Student: The target is ribonuclease VapC from an unclassified Candidatus Bathyarchaeota.

Target sequence: MNQQTMILDSNVLIKLIVNEPNSEKARRRIREVIEENFSLYTIDIALAESLNALWKHVKLHRDLQKREAESAAKDLKELYDSLNVITTRELLDEAVETALTWDITVYDSLYVAAAKKLRATLYTADQKLYNVSKKIVSSELLT

Starting nanobody, numbered sequentially: QVQLQESGGGLVQPGGSLRLSCAASGTNSNINNMGWYRQAPGKERELVASIIVFLDPFYAESVEGRFTISRDNVKNTLYLQMNSLKPEDTAMYYCRDYQHGSWGQGTQVTVSS

In silico complex, binder last:
């Protein structure tokens, strides 16, 4: 493995943009891995998942105003554009096989498939995803 | 396919200032996560400063307080303002685009009496 690569899931992306528990830890970790010359990736669906998380902050958690969520969405676009993105189309075969073999959703399997394809570490804030992914790929849980 | 071109280097006396520029061009050449590195003769290339989306800028301890990294997204250009220059700052300075893994060809900074 000549180049270290990290895959960021949508929960990590949202923590970088809005202040949630462990947001400062996530920001510190991203600085460290960039300084260690990692390549940073996410998958194309992470943008939509992160936008839905902003919607939840407004409509369900009620800890963001509409104006704040709109500003965060612009920030999220800038963050997403700063990452390398691998598409669902590029991951299709691996994602289907992973989902069916490990009995996880296609959404979760896309992150695992990206990590397999790139020989990368999956960085996630989702305990459920981590518990499965650590059996398949190098995985790191934001705690 | 990002091309990076540094400029602004030169010969300067101790205590002087220089502003380095790194112009980015090519497909998907937006500068988001960028760094300045330097390499003195016989030494390994070292990180001087970096700017990463939504993080505070980073500075190596040896340049903190003297150097300022900034970017202009309209001009697609990264800058390094170097003040209070010391002979130890003599090096070839390179910009790097972390997202694309690209390096510039470098610009020489020489600080000498």
């Amino acid at each position: 493995m000549n180049q270290q690569t990290m895959i960021l899931d949508s929960n990590v992306l949202i923590k970088l943009i809005v202040n949630e528990p462990n947001s400062e830890k996530a920001r510190r970790r991203i600085r460290e891995v960039i300084e260690e010359n990692f390549s940073l990736y996410t998958i194309d669906i992470a943008l939509a998942e992160s936008l839905n998380a902003l919607w939840k902050h407004v409509k369900l958690h009620r800890d963001l105003q509409k104006r704040e969520a709109e500003s965060a969405a612009k920030d999220l676009k800038e963050l997403y554009d700063s990452l390398n993105v691998i598409t669902t189309r590029e991951l299709l075969d691996e994602a289907v096989e992973t989902a069916l073999t490990w009995d996880i959703t296609v959404y979760d399997s896309l992150y695992v498939a990206a990590a397999k394809k790139l020989r990368a570490t999956l960085y996630t804030a989702d305990q459920k995803l981590y518990n499965v992914s650590k059996k398949i790929v190098s995985s790191e849980l934001l705690t | 396919q990002v091309q990076l071109q540094e400029s602004g280097g030169g010969l300067v006396q101790p205590g002087g200032s220089l502003r380095l520029s790194c112009a980015a061009s090519g497909t998907n050449s937006n500068i988001n996560n960028m760094g300045w590195y330097r390499q003195a003769p016989g030494k390994e290339r070292e990180l001087v400063a970096s700017i990463i989306v939504f993080l505070d800028p980073f500075y190596a301890e040896s340049v903190e307080g003297r150097f300022t990294i900034s970017r202009d997204n309209v001009k697609n250009t990264l800058y390094l303002q170097m003040n209070s220059l010391k002979p130890e700052d003599t090096a070839m300075y390179y910009c790097r685009d972390y997202q694309h893994g690209s390096w510039g060809q470098g610009t020489q900074v020489t600080v000498s009496s």

Tutor: All structures and outcomes here are computed, and none is measured in an experiment.

Student: The first step mutates the binder with p.Phe54Tyr and p.Asp56Glu. Phe54 rests against target Ile17, Asp75, Glu78 and Leu79, and Asp56's backbone hydrogen-bonds to target Arg31. What happens?

Tutor: The modelled interface deteriorates, so the start remains the running best. No reliable pose emerges. The added hydroxyl may suit partly greasy surroundings poorly, but either mutation could be responsible.

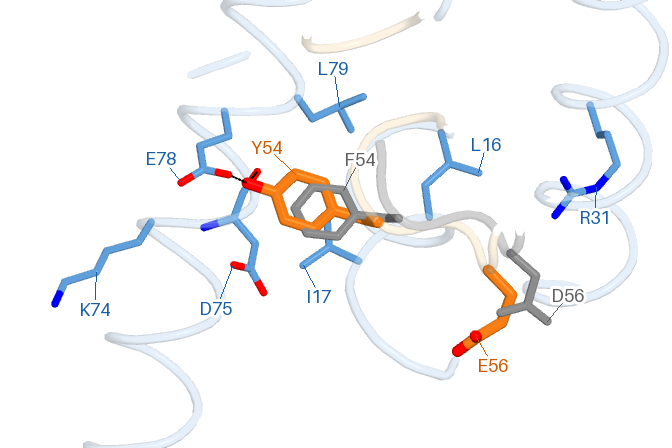
Mutations p.Phe54Tyr and p.Asp56Glu near target Ile17, Arg31, Asp75 and Leu79, with old side chains gray, new ones orange and target residues blue. Only one of the repeated predictions is pictured each time, with dashes for its possible hydrogen bonds; the text counts only contacts that most of the models share.

Student: What about p.Phe54Thr with p.Asn32Asp, where CDR1's Asn32 lies against target Ser82?

Tutor: The modelled interface deteriorates sharply, leaving the binder's placement uncertain. Threonine probably cannot fill the ring's space, and aspartate brings negative charge toward an acidic stretch of the target.

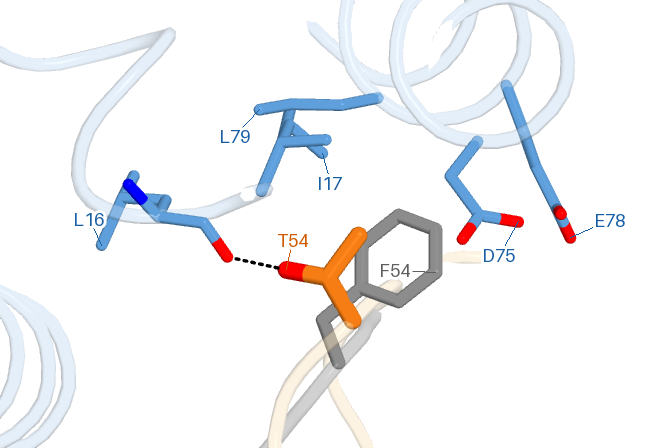
Mutation p.Phe54Thr among target Leu16, Ile17, Asp75, Glu78 and Leu79.

Student: Next come p.Phe58Ser and p.Gly101Gln. In CDR2, Phe58 contacts target Arg31 and Glu35, while CDR3's Gly101 has no lasting contact.

Tutor: The modelled interface improves, making this the running best. Ser58 keeps the Arg31 contact, and Gln101 grazes target Gln3, Asn37, Phe38 and Ser39. Binder Ser50 gains a hydrogen bond to Glu35. Removing the ring may make room beside these charged residues, though Gln101 could also contribute.

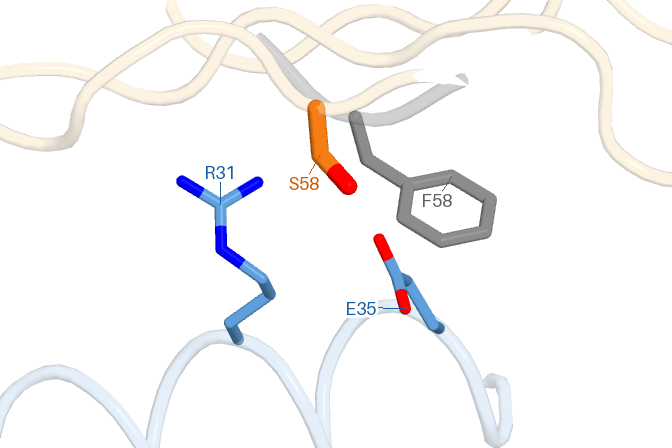
Mutation p.Phe58Ser beside target Arg31 and Glu35.

Student: And p.Ile52Gly with p.Arg96Ser? Ile52 sits against target Arg31 and Ile34, and Arg96 hydrogen-bonds to target Asn37.

Tutor: A large deterioration of the modelled interface follows, without a dependable pose. Glycine offers no side chain to cover Ile34, and serine is probably too short to reach Asn37.

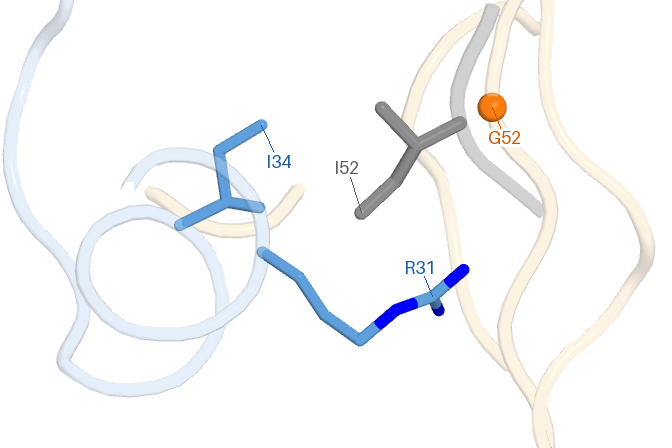
Mutation p.Ile52Gly near target Arg31 and Ile34, with the variant laid onto the earlier design's pose.

Student: Take p.Ser50Val and p.Leu55Lys. Ser50 now hydrogen-bonds to target Arg31 and Glu35, and Leu55 leans on target Arg27 and Arg31.

Tutor: Here the modelled interface deteriorates. Both new side chains make only glancing contact, and binder Phe54 trades target Ile17, Asp75 and Glu78 for Leu16, Arg27 and Ile30. Lysine's positive charge near two arginines may unsettle the loop.

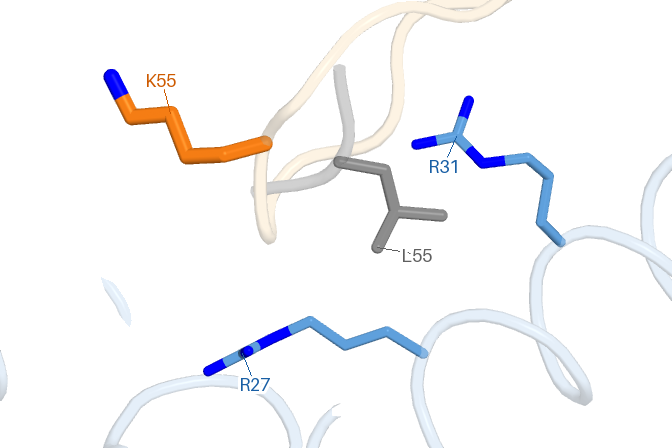
Mutation p.Leu55Lys beside target Arg27 and Arg31.

Student: Suppose p.Phe54Tyr comes with p.Ser58Lys. Phe54 has its original partners, and Ser58 touches target Arg31.

Tutor: The modelled interface deteriorates. Lys58 forms a salt bridge with target Glu35, and binder Gln101 settles against target Gln3. However, Ser50 loses its bond to Glu35, and Tyr54 keeps only Ile17 and Leu79. The salt bridge apparently cannot repay those losses.

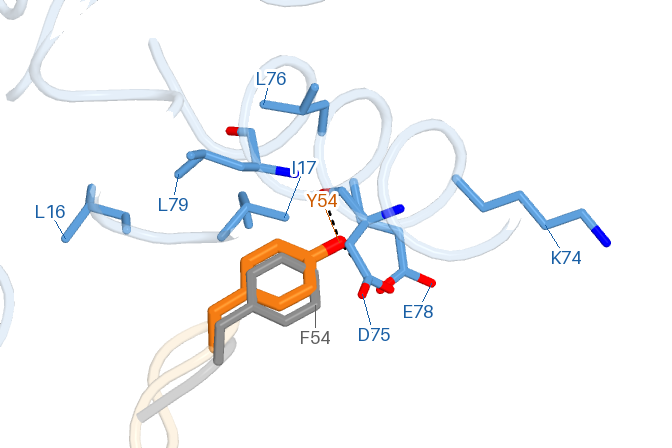
Mutation p.Phe54Tyr near target Ile17, Asp75, Glu78 and Leu79.

Student: How do p.Ile52Trp and p.Pro57Glu fare? Ile52 lies on target Arg31 and Ile34, and Pro57 just brushes Arg31.

Tutor: The modelled interface deteriorates greatly, and no trustworthy arrangement is found. Tryptophan may be too bulky here, and losing proline may loosen CDR2.

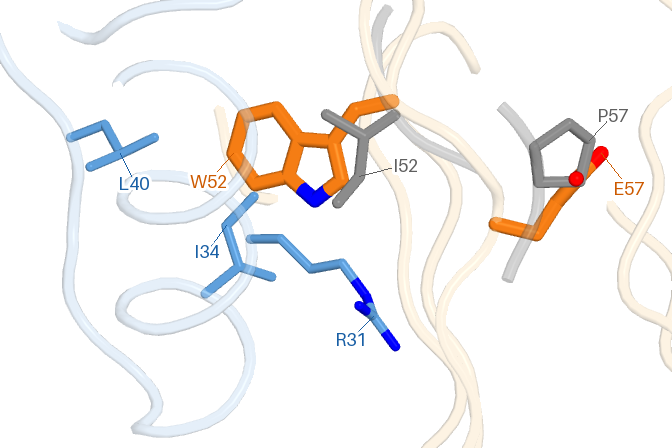
Mutations p.Ile52Trp and p.Pro57Glu near target Arg31, Ile34 and Leu40.

Student: Now p.Pro57Tyr, at that same light contact, with p.Gln99Asn. Gln99 hydrogen-bonds to the backbone of target Asp81 and Leu83, lies against Ser82 and Leu83, and bonds through its own backbone to Asn84.

Tutor: This step makes the modelled interface deteriorate severely, with the pose unresolved. Asparagine is one carbon shorter, so its amide may fall short of the target backbone. The missing proline could matter too.

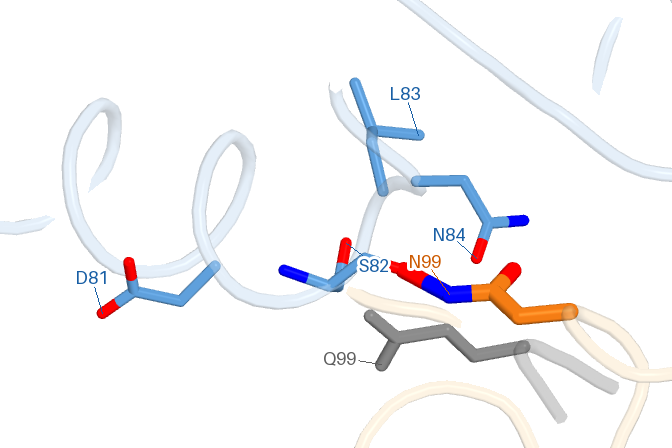
Mutation p.Gln99Asn beside target Asp81, Ser82, Leu83 and Asn84.

Student: What of p.Leu55Met and p.Arg96Pro? The old residues meet target Arg27 and Arg31, and target Asn37, respectively.

Tutor: The modelled interface deteriorates by a wide margin, and there is no credible pose to inspect. Proline cannot donate the bond to Asn37 and may distort the base of CDR3. Methionine's share is unknown.

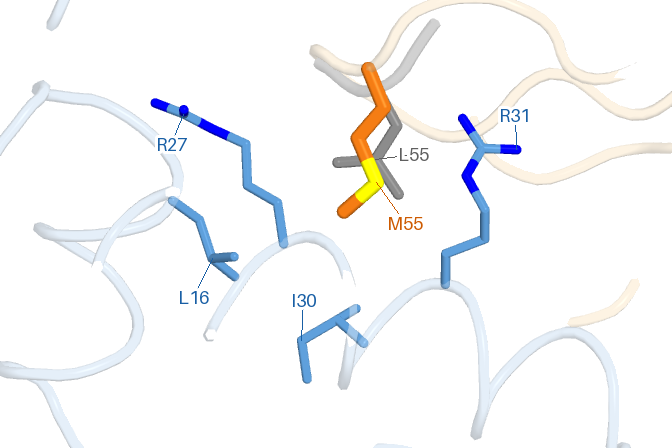
Mutation p.Leu55Met near target Leu16, Arg27, Ile30 and Arg31.

Student: Consider p.Asn33Leu and p.Leu55Trp. In the running best, Asn33 skims target Ile34 and Ser82, while Leu55 rests on the two arginines.

Tutor: The modelled interface improves, and both mutations join the running best. Leu33 nestles against Ile34 and Ser82. Trp55 contacts target Leu16, Arg27 and Ile30 and hydrogen-bonds to Leu16's backbone. Binder Arg71 regains a salt bridge with target Glu78, although Ser50 loses its hydrogen bonds and Phe54 leaves Glu78. Covering more hydrophobic surface plausibly explains the gain, which belongs to the pair.

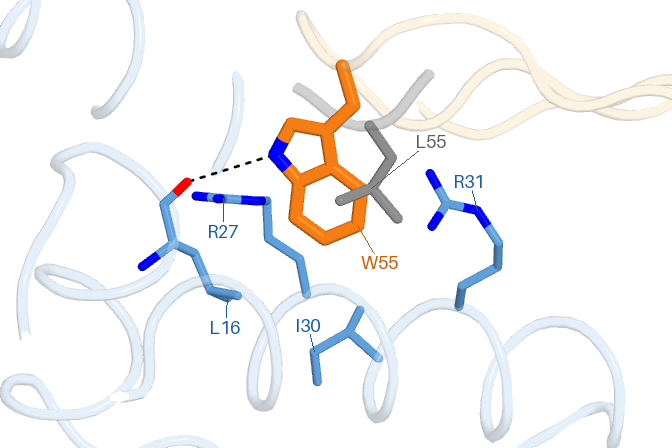
Mutation p.Leu55Trp among target Leu16, Arg27, Ile30 and Arg31.

Student: Then p.Asn32Asp with p.Ile52Phe? Asn32 now lightly touches target Glu78, Asp81 and Ser82, and Ile52 still meets Arg31 and Ile34.

Tutor: The result is a steep deterioration of the modelled interface. Phe52 keeps both partners, but Asp32 sits close to the negative Glu78. Repulsion is a likely cause, though the ring may also fit poorly.

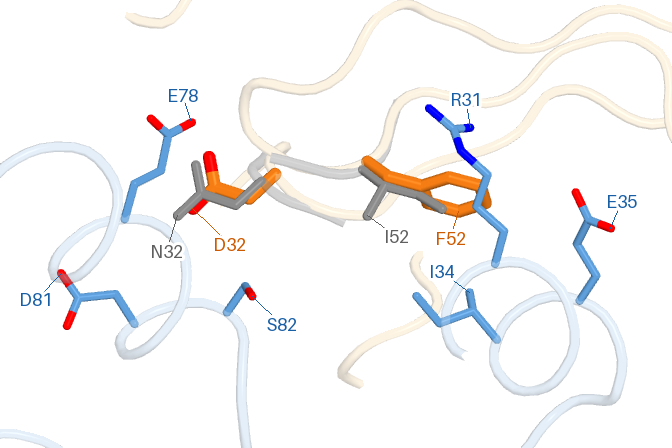
Mutations p.Ile52Phe and p.Asn32Asp near target Arg31, Ile34, Glu78 and Ser82.

Student: What follows from p.Ser50Leu and p.Tyr98Phe? Ser50 no longer has a steady partner, and CDR3's Tyr98 lies against target Ile34.

Tutor: The modelled interface improves, giving a new running best. Phe98 stays on Ile34, Leu50 grazes target Arg31, Ile34 and Glu35, and binder Leu33 leaves Ser82. The contacts explain little. Shedding two hydroxyls near hydrophobic Ile34 may help, although valine at 50 brought no gain alongside Lys55, when Ser50 still had bonds to lose.

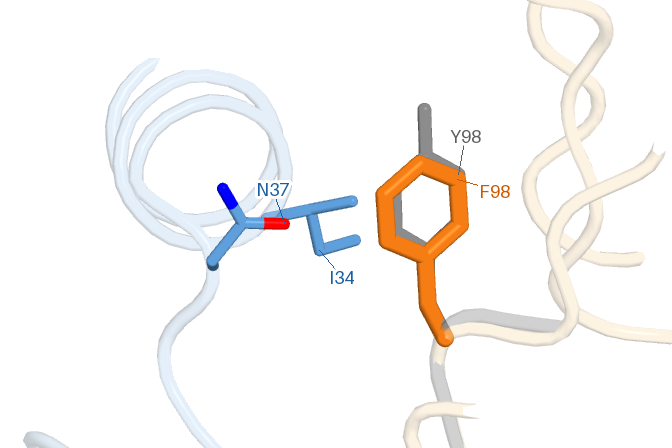
Mutation p.Tyr98Phe beside target Ile34 and Asn37.

Student: Take p.Phe54Tyr with p.Phe98Ser. Phe54 now contacts target Ile17 and Asp75, and Phe98 covers Ile34.

Tutor: With these, the modelled interface deteriorates. Tyr54 keeps Asp75 and hydrogen-bonds to target Leu16's backbone but loses Ile17, while Ser98 scarcely reaches target Ile34 and Phe38. Binder Leu33 and Gln99 gain contacts with Ser82, and Asn32 loses a bond to Glu78's backbone. Lost hydrophobic packing probably outweighs the additions.

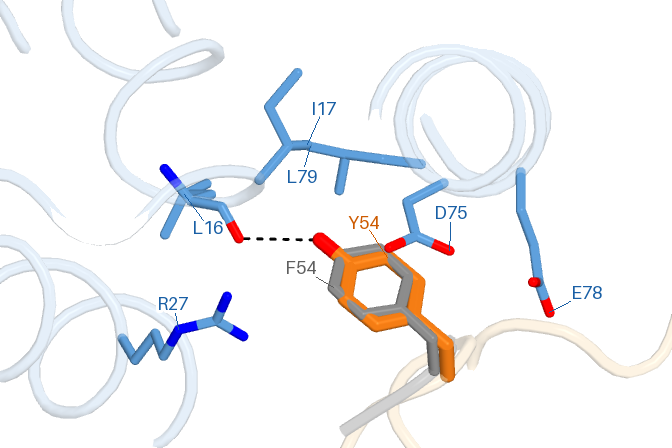
Mutation p.Phe54Tyr near target Leu16, Ile17 and Asp75.

Student: And p.Ser58Thr with p.Arg96Asn? Ser58 is in faint contact with target Arg31, and Arg96 still bonds to Asn37.

Tutor: The modelled interface deteriorates. Thr58 behaves much like serine, but Asn96 finds no steady partner, and binder Asn32 slips off Ser82. Losing arginine's reach seems the likelier cause, consistent with the serine and proline variants.

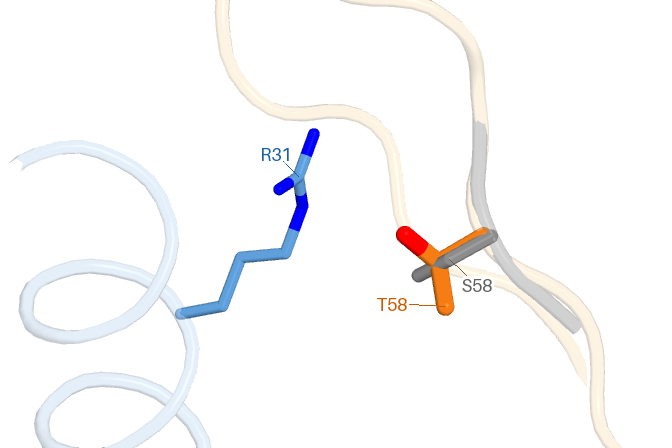
Mutation p.Ser58Thr beside target Arg31.

Student: How about p.Asn32Asp with p.Ile52Leu? Asn32 hydrogen-bonds to target Glu78's backbone and contacts Glu78 and Ser82. Ile52 retains Arg31 and Ile34.

Tutor: The modelled interface deteriorates drastically. Asp32 loses the hydrogen bond and faces Glu78's like charge, while Leu52 holds only Arg31. Aspartate lacks asparagine's side-chain donor, and leucine's different branching may leave Ile34 less covered.

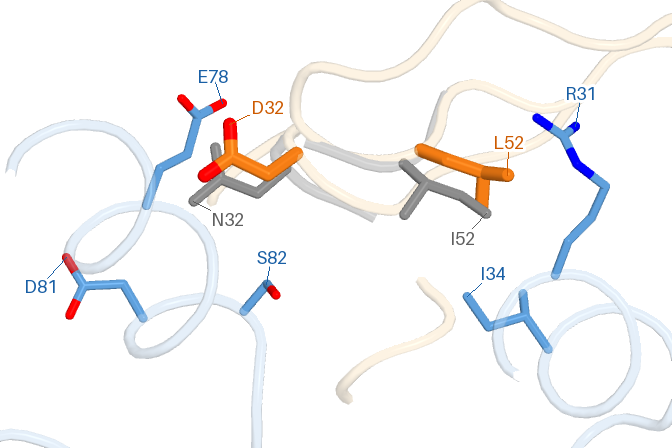
Mutations p.Asn32Asp and p.Ile52Leu near target Arg31, Ile34, Glu78 and Ser82.

Student: Which design is best overall?

Tutor: The one carrying p.Asn33Leu, p.Ser50Leu, p.Leu55Trp, p.Phe58Ser, p.Tyr98Phe and p.Gly101Gln. Its modelled interface is confidently placed and greatly improved over the start.

Final sequence: QVQLQESGGGLVQPGGSLRLSCAASGTNSNINLMGWYRQAPGKERELVALIIVFWDPSYAESVEGRFTISRDNVKNTLYLQMNSLKPEDTAMYYCRDFQHQSWGQGTQVTVSS

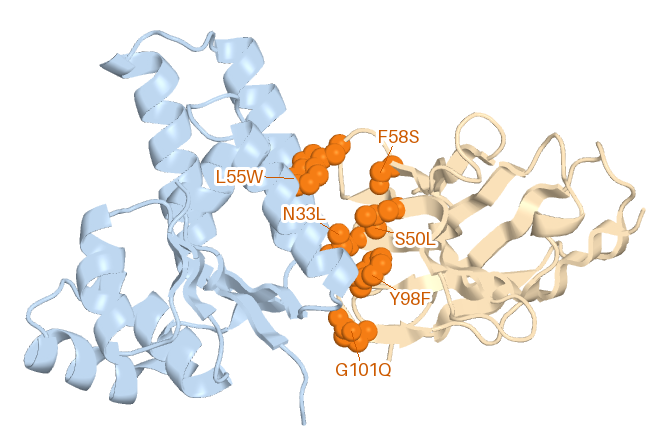
The whole final complex, with the target pale blue, the binder pale orange and side chains that differ from the start as orange spheres.

Student: So what does this target want from a binder?

Tutor: The predictions favor hydrophobic cover for its helices: binder Leu33, Ile52 and Phe98 around target Ile34, Phe54 against Ile17, and Trp55 against Leu16, Arg27 and Ile30. Binder Val53 adds packing on target Glu78 and Leu79, and Leu47 on Glu35. Leucine at 50 and a small serine at 58 suit the rim.

They also favor polar side chains with the right reach and charge: binder Asn32 and Arg71 at target Glu78, Arg96 at Asn37, and Gln99 along the backbone from Asp81 to Asn84.

The predictions argue against negative charge at binder position 32, lysine at 55, shorter side chains at 96, 98 or 99, and replacing Ile52, Phe54 or Pro57. Since every step pairs two mutations, each preference for a single position remains an inference.